# Editing a minibinder against a DUF3168 domain-containing protein

The target was a DUF3168 domain-containing protein from Alphaproteobacteria.

Target sequence: MTAAEAIMTAATAALQALEGVGVYDGAPLRASFPYAVVDAGAETDWSHKNGVGRELRIAVTLRDGGERPTRLRRLMGEAEAALAAVAEMAGWHLVTLRHVRSRLVREGRGAEPRGWMGVIEFRARMLALDTV

Starting binder: SRWRAVDGDPDVLEYDNPDEPVFEQMLAASAEEGFGNDEAAMEAFLERKAAEQRKSPSFLKDLLAEARVIPRYSQ

Predicted structure:
């Protein structure tokens, strides 16, 4: 299991705690608001002399409808807390999983659908557990 | 709320983790310092960085503890 697979599995599982929110790995073709998409972004080497390490950027993108982002803002806080509590995963030791930034943007201005998109970014640092 | 408008636009809001820049600096500085398992050297490093960053030594120690992965594998 790669570091990206491990953190994606753990993050997706953690986000199941959000009531009434569909959680997806990658943008869904069809999904009802509110929903969340998890992805592992940029990945770089974080090895030390005794072990394999990876550093990853993790993004959770939430979308919701409506004129005001009141529900989405609450869900973003819940998602941030859920990810901050991740501690265990298969094959990897999670050294840190730290919040970096959250951003909230109105979507669908003009004549088309209205809603809001939120993005929560974390940085993960992970060490491979010995398998040999 | 910790949310701030970006460039004054009420439709674009953000907030940053205020401790992340300090954490990244501490991680890099501790790696360059190379005190390993030397507790006295670590405490001296923490006192020096606390003065530089205007933070308590205990706050910086807690941040550094999150990234002290090397001592666990050097045993």
């Amino acid at each position: 299991m790669t570091a990206a697979e491990a953190i994606m599995t753990a993050a997706t599982a953690a986000l199941q705690a959000l009531e009434g929110v569909g959680v997806y790995d990658g943008a869904p073709l069809r999904a009802s608001f509110p929903y969340a998409v998890v992805d592992a972004g940029a990945e770089t080497d974080w090895s030390h002399k005794n072990g394999v390490g990876r550093e990853l950027r993790i993004a959770v993108t939430l979308r919701d409808g409506g004129e005001r982002p009141t529900r989405l803002r609450r869900l973003m806080g819940e998602a941030e807390a859920a990810l901050a509590a991740v501690a265990e995963m298969a094959g990897w030791h999670l050294v840190t999983l730290r919040h970096v930034r959250s951003r909230l943007v109105r979507e669908g201005r003009g004549a088309e659908p209205r809603g809001w998109m939120g993005v929560i970014e974390f940085r993960a640092r992970m060490l491979a557990l010995d398998t040999v | 709320s910790r949310w701030r408008a970006v460039d004054g636009d009420p439709d674009v809001l953000e907030y940053d983790n205020p401790d992340e820049p300090v954490f990244e600096q501490m991680l890099a500085a501790s790696a360059e310092e190379g005190f390993g398992n030397d507790e006295a050297a670590m405490e001296a490093f923490l006192e020096r960085k606390a003065a530089e960053q205007r933070k308590s030594p205990s706050f910086l120690k807690d941040l550094l503890a999150e990234a002290r992965v090397i001592p666990r594998y050097s045993q």

All structures and binding effects described here came from computational prediction, not from laboratory tests.

## Step 1: p.Val6Trp/p.Asp11Ser

Both edits fell in a loop of the starting binder, the first template. Val6 had no stable contact, while Asp11 held target Arg106 through packing, a salt bridge and a backbone hydrogen bond. Against the target, the pair made for a worse predicted binder. Trp6 reached target Arg103, but Ser11 only grazed target Leu104 and Val105. Losing Arg106 was a plausible cause, though neither edit was tested alone.

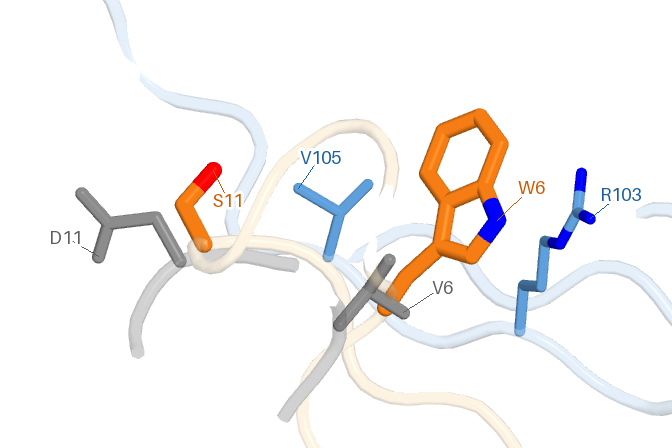
Close-up of p.Val6Trp/p.Asp11Ser near target Arg103 and Val105, with old side chains gray, new ones orange and target residues blue. Here and below, any dashes link polar atoms that lie close in one sampled model; the text counts only contacts that most of the models share.

## Step 2: p.Met26Leu

Met26, in the binder's first helix, had no lasting target contact. For the binder carrying p.Met26Leu, predicted association was on par with the template, which was kept. Leu26 also stayed off the interface, probably explaining the tolerance.

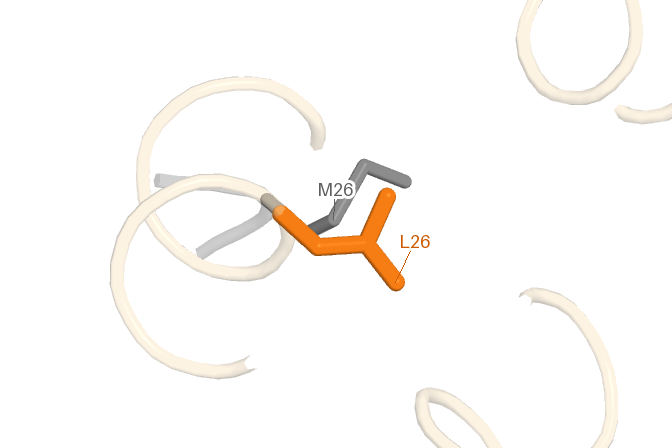
Close-up of p.Met26Leu, with no target residue near enough to draw.

## Step 3: p.Val12Gln

Val12, on the binder's first strand, rested against target Val105. With p.Val12Gln, modelled binding held steady, and the template stayed. Gln12 preserved that contact and hydrogen-bonded to target Arg103, perhaps gaining little because exposed polar groups already bond with water.

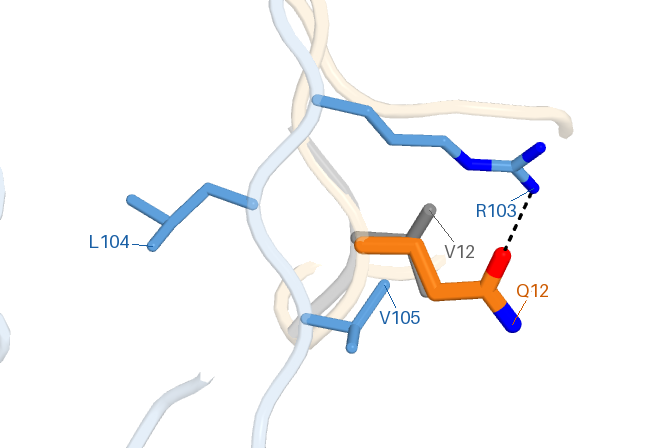
Close-up of p.Val12Gln with target Arg103, Leu104 and Val105.

## Step 4: p.Asp16Trp

Asp16, on the same strand, lay against target Arg101. In summary, p.Asp16Trp was predicted to be neutral and was not adopted. The indole touched both Val100 and Arg101 of the target, but extra bulk apparently offered no advantage here.

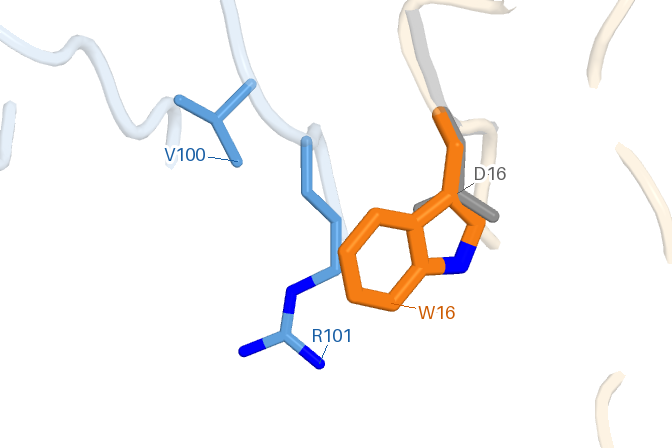
Close-up of p.Asp16Trp with target Val100 and Arg101.

## Step 5: p.Ser74Phe

Ser74, in the binder's tail, merely brushed target Asn50. Against the target, p.Ser74Phe made for a far better predicted binder and became the template. Phe74 nestled against target Trp46, His48 and Leu127, an aromatic and hydrophobic patch that likely suited a ring better than a small hydroxyl. Binder Leu27 also reached Trp46, and binder Arg68 bonded to the backbone of target Ala87.

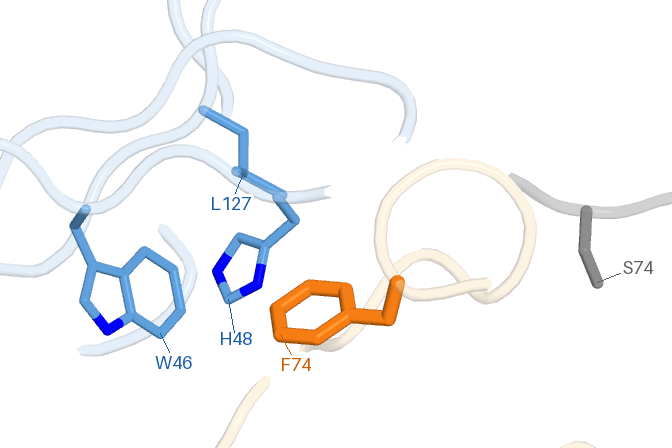
Close-up of p.Ser74Phe with target Trp46, His48 and Leu127.

## Step 6: p.Glu66Arg/p.Arg68Glu

In the binder's third helix, Glu66 formed a salt bridge with target Arg98, and Arg68 engaged target Ala87, His93 and Val95. With both charges reversed, predicted association was disfavored relative to the template. Glu68 still touched His93 and Val95, but Arg66 placed a positive charge near Arg98, probably replacing attraction with repulsion. The pair was dropped.

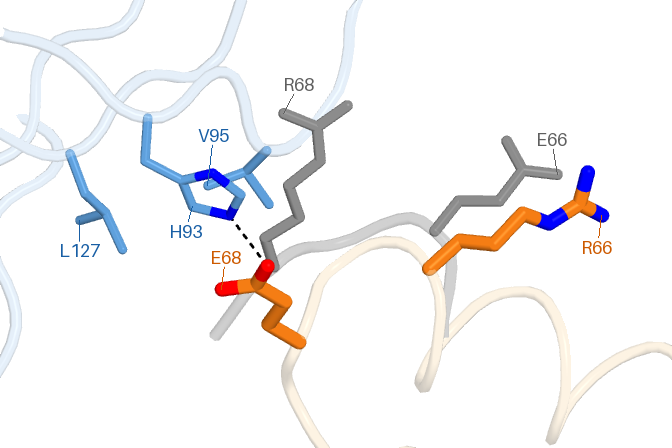
Close-up of p.Glu66Arg/p.Arg68Glu with target His93, Val95 and Leu127.

## Step 7: p.Phe23Lys/p.Tyr73Trp

Binder Phe23, in the first helix, leaned on target Thr96 and Arg98. Tyr73, in the third, touched target Gly51 and Leu127 and bonded to the Ala128 backbone. With these edits, computed binding deteriorated, so the template stood. Lys23 brought a like charge near Arg98, and Trp73 made no stable contact. Either could have been responsible.

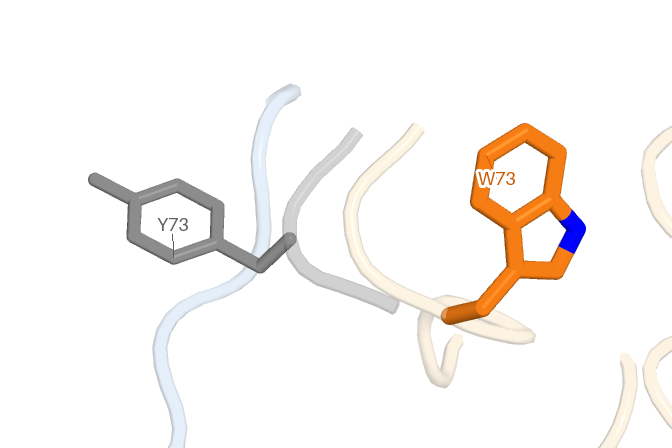
Close-up of p.Tyr73Trp, with no target residue within drawing range.

## Step 8: p.Asp11Glu

This edit lengthened the binder's loop acid, which paired with target Arg106, by one carbon. The predicted result was a setback, and Asp11 stayed. Glu11 kept the same interactions, although distant binder Tyr73 lost its bond to target Ala128. The local contacts did not explain the decline.

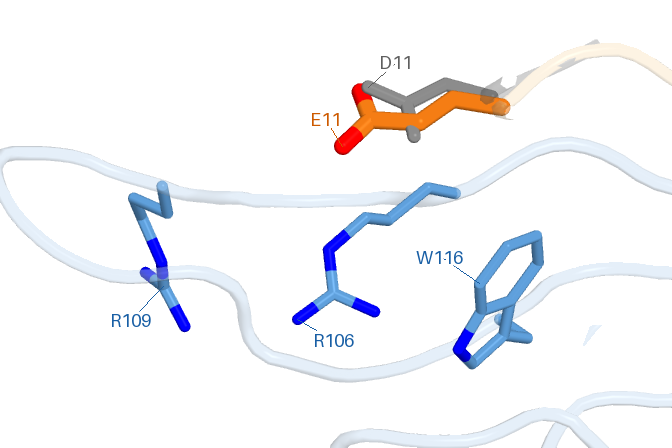
Close-up of p.Asp11Glu with target Arg106, Arg109 and Trp116.

## Step 9: p.Asp11Gly/p.Glu20Asp

Binder Asp11 paired with target Arg106, while Glu20, in the first helix, bridged target Arg98 and Arg123. Against the target, these edits made for a far worse predicted binder and were discarded. Gly11 retained only the backbone bond, and the shorter Asp20 scarcely reached Arg98. Binder Asp19 took up Arg123, but apparently could not offset the salt bridges lost at both sites.

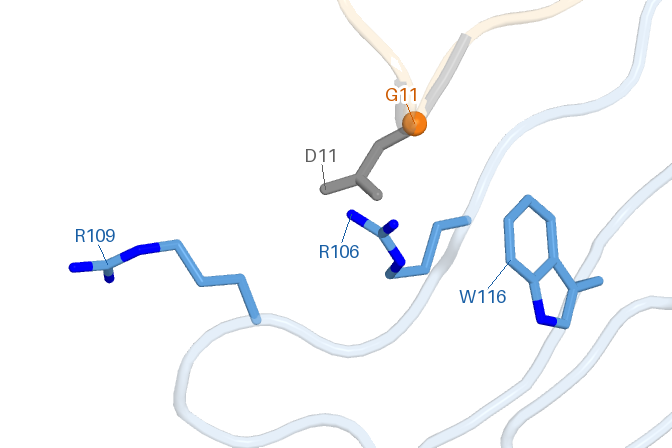
Close-up of p.Asp11Gly with target Arg106, Arg109 and Trp116.

## Step 10: p.Glu66Arg

Binder Glu66, the partner of target Arg98, was now changed alone. For the binder carrying p.Glu66Arg, modelled association was weaker than for the template, which remained. Arg66 found no stable contact. This reversal was thus costly even without the edit at 68, likely because it removed an acid from a basic surface.

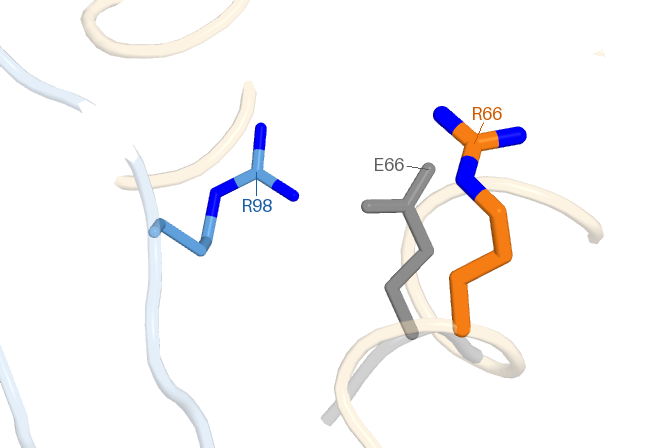
Close-up of p.Glu66Arg with target Arg98.

## Step 11: p.Phe23Leu

Binder Phe23 lay against target Thr96 and Arg98. With p.Phe23Leu, predicted binding improved, giving a new template. Leu23 kept the Arg98 contact, binder Glu20 and Asp62 now packed against that arginine too, and Asp62 reached Thr96. A smaller, uncharged side chain may have let these acids settle closer, although binder Leu27 lost its contacts with target Trp46 and Arg125.

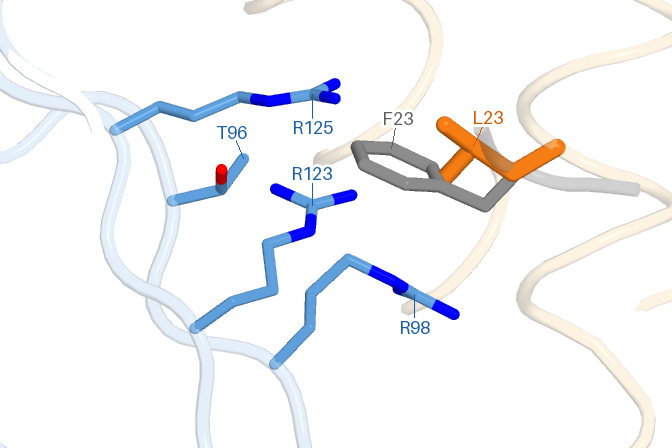
Close-up of p.Phe23Leu with target Thr96, Arg98, Arg123 and Arg125.

## Step 12: p.Phe74Asn

In the new template, the tail residue Phe74 no longer touched the target consistently. In summary, p.Phe74Asn was a neutral change in the prediction, and Phe74 was retained. Asn74 made no stable contact either, suggesting that the ring mattered only when the pose brought it against the target.

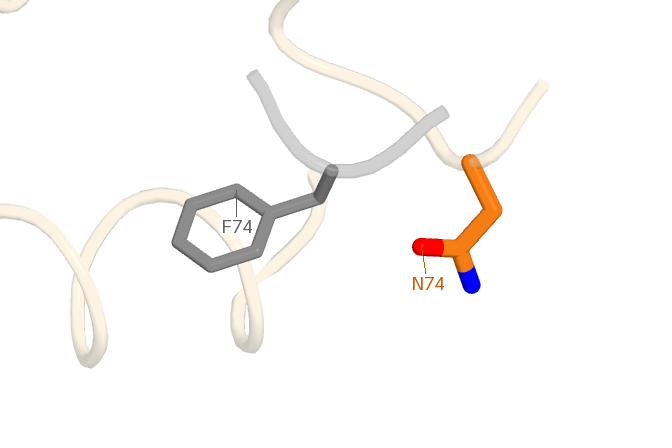
Close-up of p.Phe74Asn, with no target residue close enough to show.

## Step 13: p.Glu20Ala/p.Glu66Arg

Binder Glu20 bridged target Arg98 and Arg123. Glu66 by now bridged target Arg123 and Arg125 and hydrogen-bonded to Thr96. Against the target, the pair made for a far worse predicted binder and was rejected. Ala20 only skimmed the surface, Arg66 had no stable partner, the pose shifted, and binder Asp62 lost Arg98. Removing two acids probably undid the charge network around these arginines.

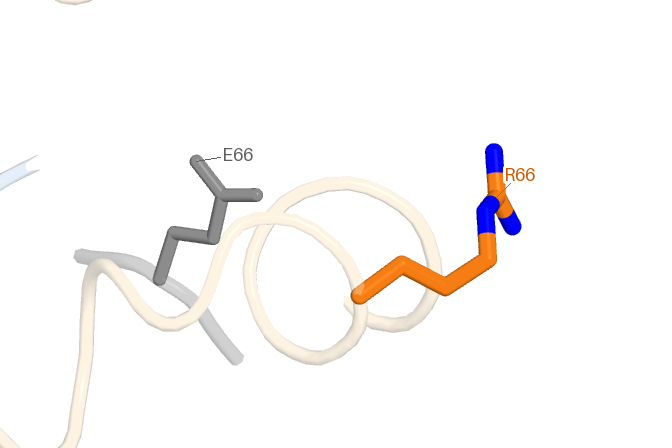
Close-up of p.Glu66Arg, with no target residue near enough to draw.

## Step 14: p.Glu20Gly

Binder Glu20, which spanned target Arg98 and Arg123, was next replaced alone. For the binder carrying p.Glu20Gly, predicted association was strongly disfavored, and the template was unchanged. Gly20 made no lasting contact, and binder Asp19 and Glu66 pairing with Arg98 did not compensate. Glycine can destabilize helices, but the declines with pairs containing Asp20 or Ala20 also fitted a need for glutamate's charge and reach.

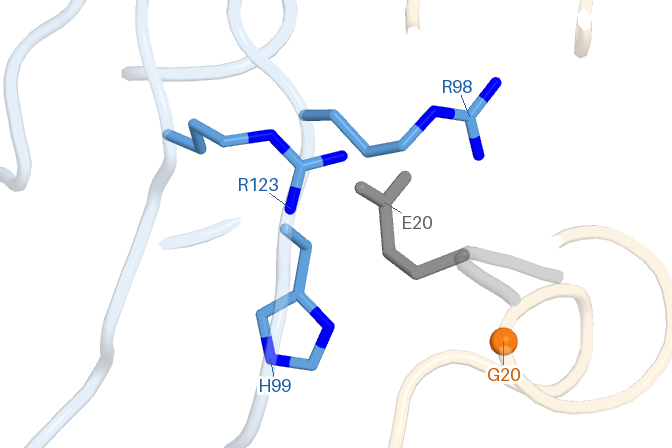
Close-up of p.Glu20Gly with target Arg98, His99 and Arg123.

## Step 15: p.Trp3Tyr/p.Pro71Phe

Trp3, in the binder's opening loop, touched target Arg73, Met76, Ser102, Arg103 and Leu104. Pro71, in the third helix, had no stable contact. With both edits, modelled binding improved, and this design became the template. Tyr3 kept only Ser102 and Phe71 stayed off the target, but binder Phe74 regained target Trp46 and touched Ser47, while Glu66 also reached Trp46. Removing proline may have steadied the helix and repositioned the tail, though neither edit could be credited separately.

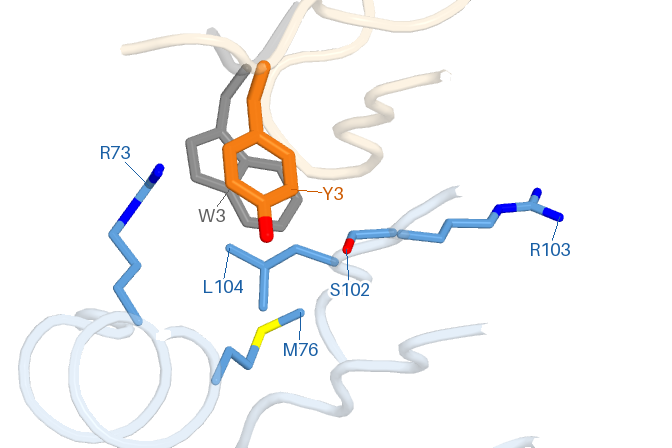
Close-up of p.Trp3Tyr with target Arg73, Met76, Ser102, Arg103 and Leu104.

## Step 16: p.Ala65Leu

Ala65, in the binder's third helix, lightly touched target Val95 and Thr96. In summary, p.Ala65Leu left predicted binding about the same and was not carried forward. Leu65 rested on Thr96, perhaps burying too little surface to matter.

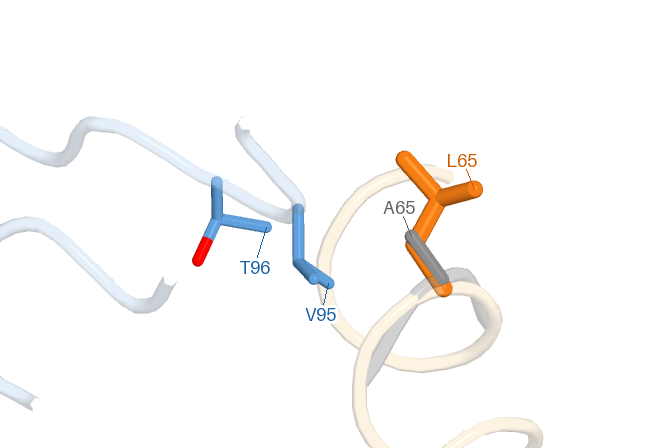
Close-up of p.Ala65Leu with target Val95 and Thr96.

## Step 17: p.Asp62Gln

Asp62, in the same helix, packed against target Thr96 and formed a salt bridge with Arg98. Against the target, p.Asp62Gln made for a worse predicted binder, so Asp62 stayed. The neutral Gln62 hardly met Arg98, and binder Glu66 lost its bridge to target Arg123. Negative charge again seemed important here.

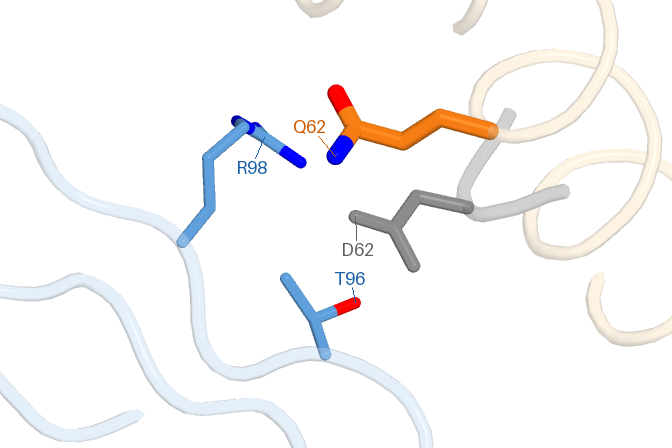
Close-up of p.Asp62Gln with target Thr96 and Arg98.

## The best design and its lessons

The best design came from step 15 and carried p.Trp3Tyr/p.Phe23Leu/p.Pro71Phe/p.Ser74Phe. It was predicted to bind far better than the starting binder, with a confidently modelled interface.

Final binder: SRYRAVDGDPDVLEYDNPDEPVLEQMLAASAEEGFGNDEAAMEAFLERKAAEQRKSPSFLKDLLAEARVIFRYFQ

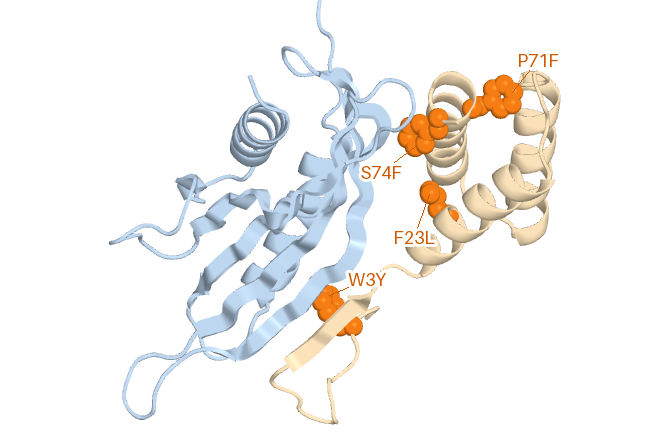
The whole final complex, with the target pale blue, the binder pale orange and side chains that differ from the start as orange spheres.

The predictions favored acids facing the target's Arg98, Arg123 and Arg125. Binder Glu20 had the strongest support, followed by Asp62 and Glu66, while Glu24 contributed salt bridges but was never edited. Beside these acids, leucine at binder position 23 was preferred to phenylalanine.

Binder Asp11, Leu13, Tyr15 and Asn17 made backbone hydrogen bonds along the target strand from Val100 to Arg106, with aspartate favored at 11 even over glutamate. At the other end, binder Val69, Ile70 and Phe74 covered the patch around target Trp46, where an aromatic residue at 74 appeared useful if the pose let it reach. Tyr3 and Phe71 were supported only as a pair.

The predictions argued against shortening or neutralizing the key acids and against placing positive charges near target Arg98. Added contacts at binder positions 12, 16 and 65 brought no predicted gain, so the favored design kept its salt bridges intact and placed its hydrophobic side chains against the Trp46 patch.